Side-chain edits in a minibinder against a GLPGLI family protein

The target is a GLPGLI family protein from Chryseobacterium.

Target sequence: MKNNILLFCFTVFFSFSCHSQIHRFYYELTYKPSTRNKEMKKDLFYLDTLENKSVFIRKEKKEEDSLLAVNINFNSTFSSFGTMNFKVVKDLQSKSIILKDDLLAGVLSYKESIHLQWKLSQEKKALDNIKVQKAEADYGGRHWIAWFAADIPVFDGPYVFMGLPGLIVEIEDSANEYHWRLIGNKKISQSELQTETVMEGEGLVSKEAYIKNKVNFTKDPLPILMQAMSGVTKDTKAMNNMRQQAEALKKYYQDNDNSIER

Starting binder sequence: MSVSKLWKKLKLTVIMLVDDNGLEGSKEIVKMYAKASKEMTKENLRKALEKMIKYVEERPNKFSKSFLNLFKNVLKMAE

Predicted starting complex, target first:
Amino acid sequence: MKNNILLFCFTVFFSFSCHSQIHRFYYELTYKPSTRNKEMKKDLFYLDTLENKSVFIRKEKKEEDSLLAVNINFNSTFSSFGTMNFKVVKDLQSKSIILKDDLLAGVLSYKESIHLQWKLSQEKKALDNIKVQKAEADYGGRHWIAWFAADIPVFDGPYVFMGLPGLIVEIEDSANEYHWRLIGNKKISQSELQTETVMEGEGLVSKEAYIKNKVNFTKDPLPILMQAMSGVTKDTKAMNNMRQQAEALKKYYQDNDNSIER
Amino acid sequence: MSVSKLWKKLKLTVIMLVDDNGLEGSKEIVKMYAKASKEMTKENLRKALEKMIKYVEERPNKFSKSFLNLFKNVLKMAE
């Protein structure tokens, strides 16, 4: 009897020293930024997973202590502002997301329940020695073709995609305009995780209101930037600088008009 | 004025400076912003602005007076 009590205390003490590790998956995006231009661009995204939660974010948040953490939101010439400044926070158990878009003039976010109607096929292949199976779904005005690995029991993927019985290794729309490919993974500590809490009331709107506000900003940034900088830009030089930046931003959005969702 | 609106004004001011001076020329200001923005309180905003203003004032050949005045205007609004 004494030995059983001692063993119980010992077990509790050792269990308390365990820490959860976050699994980071690296996805390369190949995408078509413009509806008018055939140019394709590449970018890197992180999918950070812990239990039934995940965050999907552009790699521009590479360093905690760095100029680069701020650069995710700056862009050296505003050229990164578009569909690529978003963050998708997932709850895999409830199958819901919060999408946060850090627009220059403010943060907008919305919550969405994800109801993907995955059609699984028996088609299988190997991608980089990973056995994968094909699945298809419609979402956001696009038809998506996914390849998932049943041997990787992480029921997650890029963007909003989740709920397949394995990790999505590759996903592409049928028009070949957005393509994510798994290219690596790493275990990271919680101190490296970009913690993300959705503060209630901070830019949380309906998806419809988010789309309307983003369209209004991307079509004409200047009035919205002038309102945001009210009381700060008081002299002619500062105002002219802001007008030039707003015009450059407007041109950027005109040239980067091929949204992930339609 | 709300604390979140003040932080937005500071962020936009830093962005305007980076566009004017380049990232390398602005890296100390961006570092001060990144450090302070880990906890977006009014106190941290004022402390960061005071450091940024001092840094810019000491370097008139690197930073325009127009952008110095932008930082000062944000600080005034944080009072």
């Amino acid at each position: 009897m004494k030995n059983n009590i001692l063993l119980f205390c010992f077990t509790v003490f050792f269990s308390f020293s365990c820490h959860s590790q976050i699994h980071r998956f690296y996805y390369e995006l190949t995408y078509k930024p413009s509806t008018r231009n055939k140019e394709m661009k590449k970018d890197l995204f992180y999918l950070d997973t812990l239990e039934n939660k995940s965050v999907f974010i552009r790699k521009e948040k590479k360093e905690e202590d760095s100029l680069l953490a701020v650069n995710i939101n700056f862009n050296s010439t505003f050229s990164s502002f578009g569909t690529m400044n978003f963050k998708v926070v997932k709850d895999l158990q409830s199958k819901s997301i919060i999408l946060k878009d850090d627009l220059l003039a403010g943060v907008l976010s919305y919550k969405e329940s994800i109801h993907l109607q995955w059609k699984l096929s028996q088609e299988k292949k190997a991608l980089d020695n990973i056995k994968v199976q094909k699945a298809e779904a419609d979402y956001g005005g696009r038809h998506w073709i996914a390849w998932f690995a049943a041997d990787i029991p992480v029921f997650d993927g890029p963007y909003v995609f989740m709920g397949l019985p394995g990790l999505i290794v590759e996903i592409e729309d049928s028009a070949n305009e957005y393509h994510w490919r798994l290219i690596g993974n790493k275990k990271i500590s919680q101190s490296e995780l970009q913690t993300e809490t959705v503060m209630e009331g901070e830019g949380l709107v309906s998806k419809e209101a988010y789309i309307k506000n983003k369209v209004n900003f991307t079509k004409d940034p200047l009035p919205i930037l002038m309102q945001a900088m009210s009381g700060v830009t008081k002299d002619t030089k500062a105002m002219n600088n802001m007008r030039q930046q707003a015009e450059a931003l407007k041109k950027y959005y005109q040239d980067n008009d091929n949204s992930i969702e339609r | 004025m709300s604390v979140s609106k003040l932080w937005k004004k500071l962020k936009l001011t830093v962005i305007m400076l980076v566009d004017d001076n380049g990232l390398e020329g602005s890296k100390e200001i961006v570092k001060m912003y990144a450090k302070a923005s880990k906890e977006m309180t009014k106190e941290n905003l004022r402390k960061a602005l005071e450091k940024m203003i001092k840094y810019v004032e000491e370097r008139p050949n690197k930073f325009s007076k127009s952008f110095l005045n932008l930082f000062k205007n944000v600080l005034k609004m944080a009072e």

All structures and outcomes here come from computation, and none has been measured in an experiment.

Step 1 makes V74→M in the starting binder, which serves as the template, or best design so far. V74, on helix 4, rests against target V232. Does predicted binding go down?

Result: Yes, it goes down. The variant has no reliable bound model, so it is only an inference that methionine is too long here.

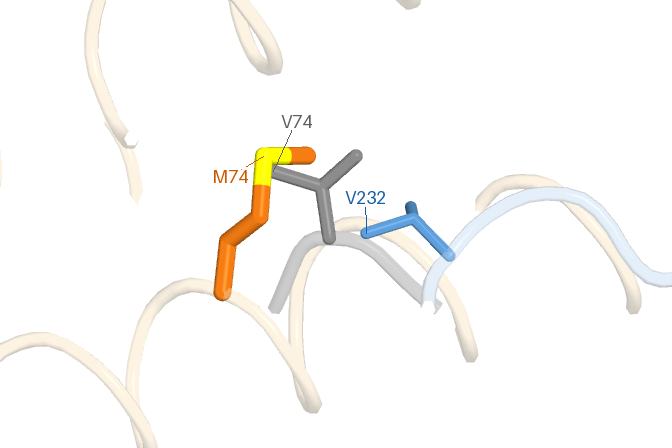
Binder edit V74→M beside target V232, with the old side chain gray, the new one orange and the target blue. Each close-up shows one of several predicted models, with close polar atoms joined by dashes; only those that persist from model to model count as bonds in the text.

Step 2 combines L12→W and V30→M. Binder L12, on helix 1, touches target L104 and M229, while V30, on helix 2, touches target F74. Might this variant be expected to bind more poorly?

Result: Yes, poorer binding is expected. Its placement is uncertain. Either larger side chain could crowd a hydrophobic contact, but their effects cannot be separated.

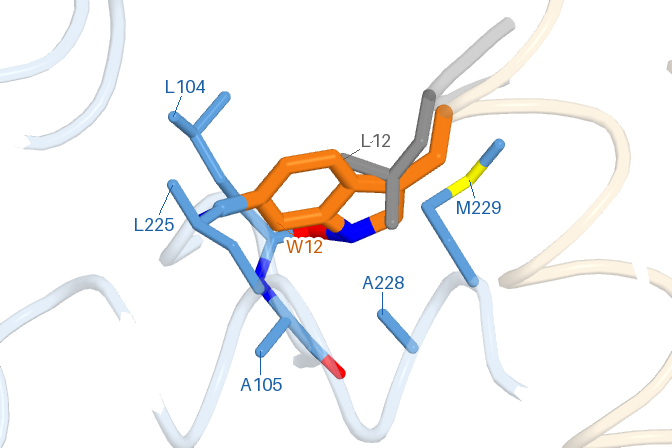
Binder edit L12→W with target L104, A105, L225, A228 and M229.

Step 3 makes L12→Y alone, replacing the same leucine next to target L104 and M229. In which direction does predicted affinity move?

Result: Downward. No dependable structure emerges, though a bulky ring with a polar hydroxyl plausibly suits this greasy patch less well than leucine.

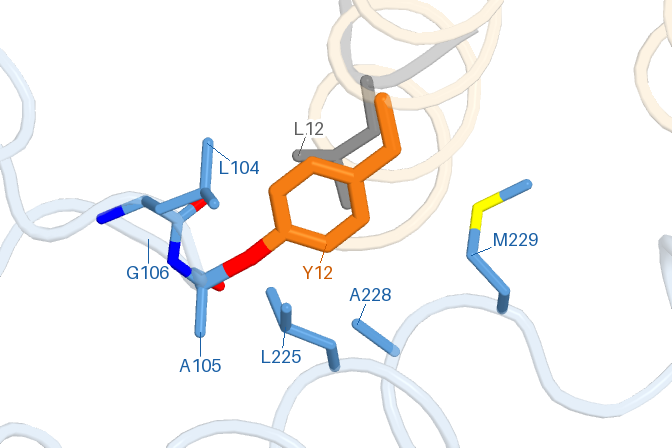
Binder edit L12→Y with target residues including L104, A228 and M229.

Step 4 pairs L12→D with M77→K. Binder L12 meets target L104 and M229, and M77, on helix 4, lies against target G231 and V232. Should we expect binding to stay intact or change?

Result: Expect a change for the worse. The new contacts cannot be assigned. Both edits put charge at nonpolar contacts, where shedding water is costly, so either could be responsible.

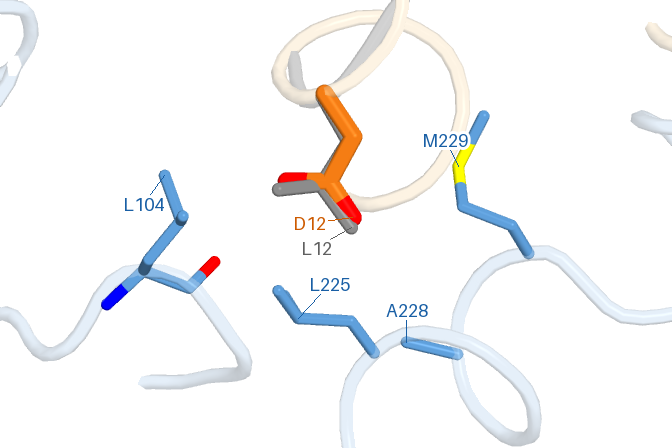
Binder edit L12→D, overlaid on the template's pose, with target L104, L225, A228 and M229.

Step 5 makes K11→W and A34→Q. Binder K11, on helix 1, forms a salt bridge with target D102; A34, on helix 2, has no consistent partner. Is predicted binding reduced?

Result: Yes, it is reduced, and the complex cannot be modelled with confidence. Losing the salt bridge is a reasonable explanation, although A34→Q may contribute.

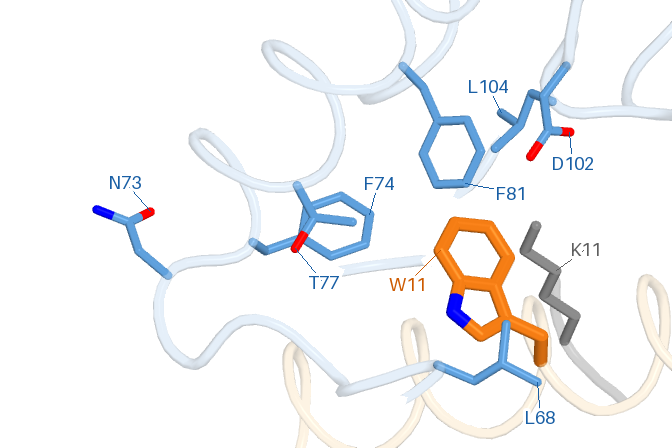
Binder edit K11→W with target residues including F74, F81, D102 and L104.

Step 6 makes D20→E on helix 1, where the aspartate only grazes target N241. Would weaker binding be expected?

Result: No; it is predicted to bind better, and this variant becomes the template. E20 still only grazes target N241, while binder S4 gains a hydrogen bond to the backbone of target E200. The local contacts do not explain the gain.

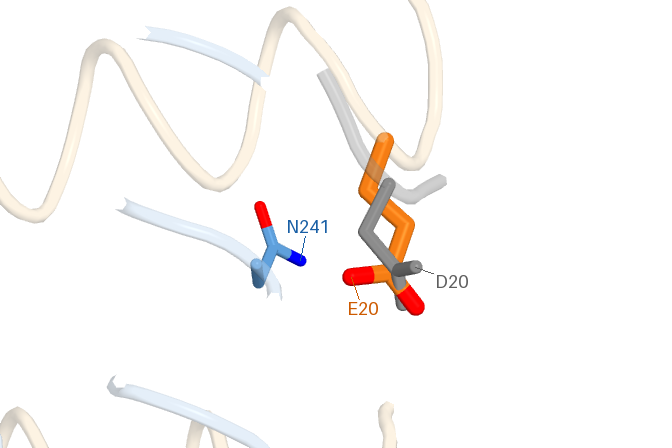
Binder edit D20→E beside target N241.

Step 7 makes K8→F on helix 1. In this template, the lysine lightly brushes target A105, G106 and E202. Which way does computed affinity move?

Result: Downward. F8 settles against target F81, A105, L225 and A228, but the binder shifts. Binder K11 gains contact with target S80 and loses its salt bridge to D102, and binder S4 leaves target E200. The new packing apparently fails to repay the lost polar contacts.

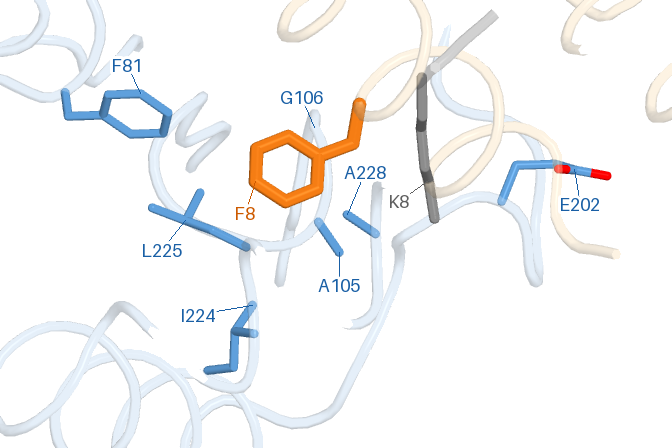
Binder edit K8→F with target residues including F81, A105, L225 and A228.

Step 8 makes L23→K on helix 2, replacing a leucine that leans on target F74. Is binding expected to hold or change?

Result: It is predicted to hold, and the template stays. K23 finds no lasting partner, and binder S4 loses touch with target E200, suggesting that neither contact is essential.

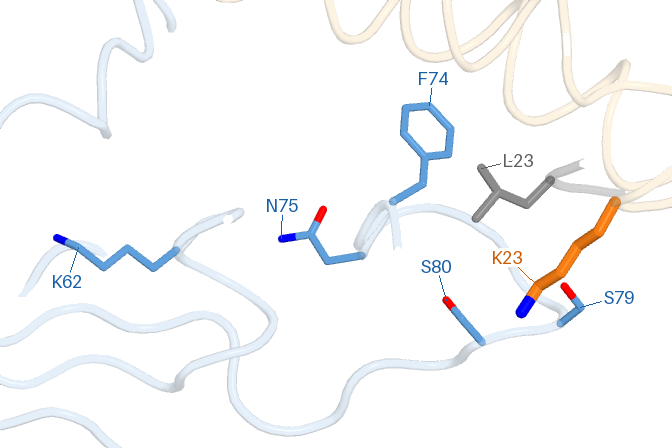
Binder edit L23→K with target residues including K62, F74 and N75.

Step 9 combines S4→A and M40→K. Binder S4, on helix 1, touches target M199 and E200 and hydrogen bonds to the latter's backbone. M40, in a binder loop, also touches M199. Does predicted binding fall?

Result: No, it stays about level, and the template is kept. A4 only skims target M199 and E202, and K40 has no persistent contact. This patch probably contributes little.

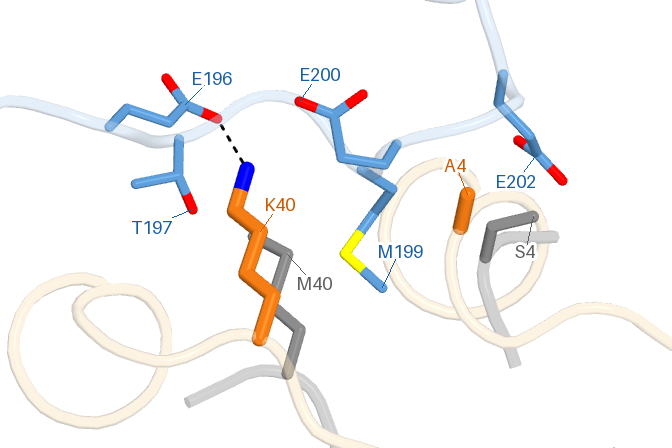
Binder edits S4→A and M40→K with target residues including M199, E200 and E202.

Step 10 makes I15→M and S66→V. Binder I15, on helix 1, contacts target F81 and L104; S66, on helix 4, contacts target K237. Might this pair be expected to bind more poorly?

Result: No; predicted binding is similar, so the template stands. M15 reaches target F74, T77, F78 and L104, and V66 meets target K237 and A238. Binder A34 picks up target L67, while binder S4 and M40 lose target E200 and M199, respectively. Gains and losses may cancel.

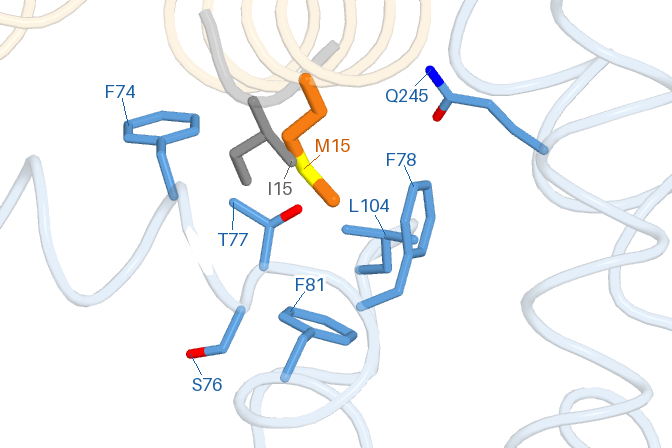
Binder edit I15→M with target residues including F74, T77, F78 and L104.

Step 11 makes I15→M alone, again replacing the isoleucine beside target F81 and L104. In which direction does modelled affinity go?

Result: Upward, and M15 joins E20 in the template. M15 nestles against target I72, F78 and L104, and binder D19 gains a hydrogen bond to the backbone of target F78. Flexible, unbranched methionine may fit this hydrophobic surface better. The comparison suggests that S66→V offsets the benefit in step 10.

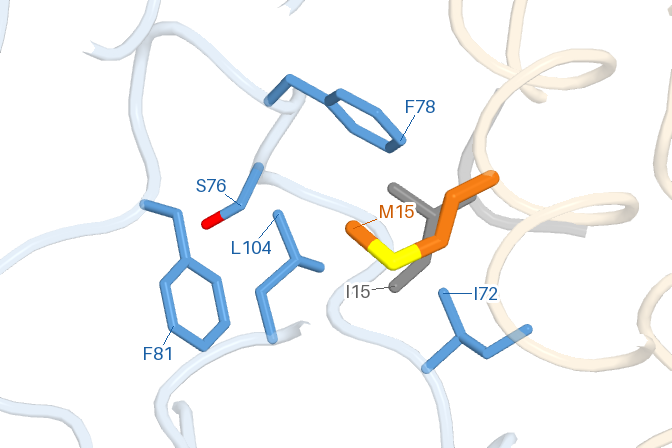
Binder edit I15→M with target I72, S76, F78, F81 and L104.

Step 12 makes K8→Y. The template's lysine now lies against target A105 and hydrogen bonds to its backbone. Should we expect this edit to preserve binding or alter it?

Result: A large change for the worse is predicted, with no trustworthy pose. Together with K8→F, this suggests that an aromatic ring is a poor substitute for a flexible, positive side chain here.

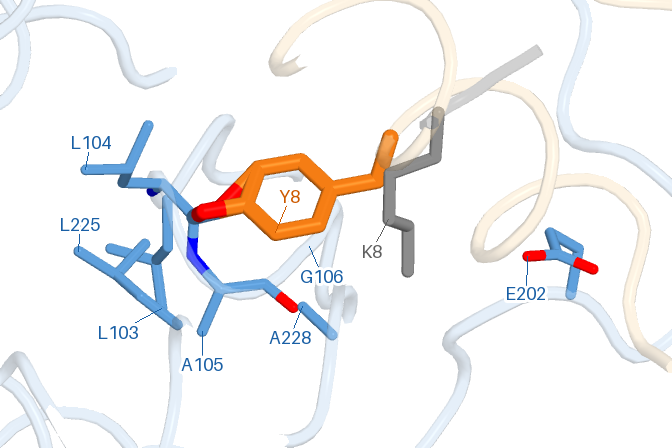
Binder edit K8→Y with target residues including L104, A105 and G106.

Step 13 pairs E20→Q with V74→M. In this template, binder E20 hydrogen bonds to target N241, and binder V74 touches target V232. Does predicted binding drop?

Result: Yes, it drops sharply, and the bound arrangement is unresolved. V74→M is unfavorable alone in step 1. Removing the charge of E20 may add to the cost, but that edit is not isolated.

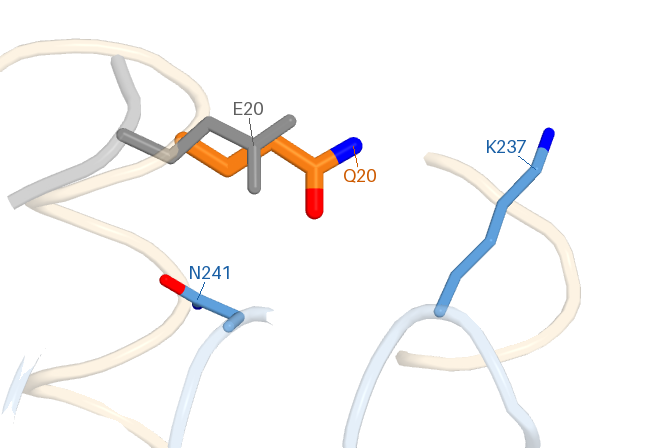
Binder edit E20→Q with target K237 and N241.

Step 14 combines K8→R and L70→M. Binder K8 touches target A105 and bonds to its backbone; L70, on helix 4, sits against target V232 and T233. Might poorer binding be expected?

Result: No; it is predicted to bind far better, and both edits enter the template. R8 forms a salt bridge with target D102, hydrogen bonds to the L104 backbone and lies along L104, A105 and G106. M70 keeps leucine's partners and adds target A238. Binder V14 and M15 gain target F74, while binder M16 trades target T233, N241 and M242 for A238. Arginine's broad charged group and methionine's reach may both help, so neither earns sole credit.

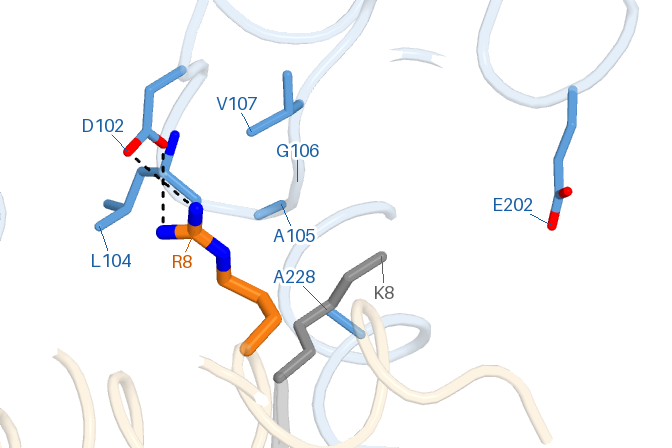
Binder edit K8→R with target residues including D102, L104, A105 and G106.

The best design overall carries K8→R, I15→M, D20→E and L70→M. Its interface is confidently modelled, and it is predicted to bind far better than the start.

Final binder sequence: MSVSKLWRKLKLTVMMLVDENGLEGSKEIVKMYAKASKEMTKENLRKALEKMIKYVEERPNKFSKSFLNMFKNVLKMAE

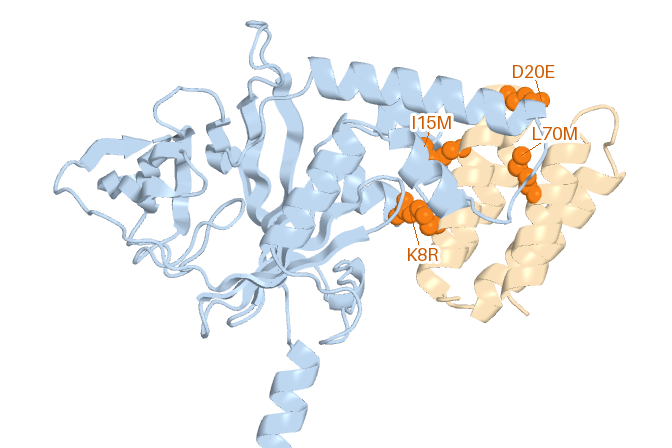
The whole final complex, with the target pale blue, the binder pale orange and side chains that differ from the start as orange spheres.

The predictions favor a binder that grips this target mainly through helices 1 and 4. On helix 1, they favor nonaromatic hydrophobic side chains: leucine at 12 against target F78, L104 and M229, and methionine at 15 against target F74, F78 and L104. Complementary charges flank this core. Binder R8 and K11 pair with target D102, K11 also reaches target E64, and binder E20 pairs with target K237 in the final model.

On helix 4, the favored design gathers hydrophobic M70, V74 and M77 around target V232, with compact valine preferred to methionine at 74. Binder positions 4, 23 and 40 appear tolerant. The predictions argue against aromatic rings at 8 or 12 and, less certainly because the edits come in pairs, against charge at 12 or 77 and loss of charge at 11 or 20.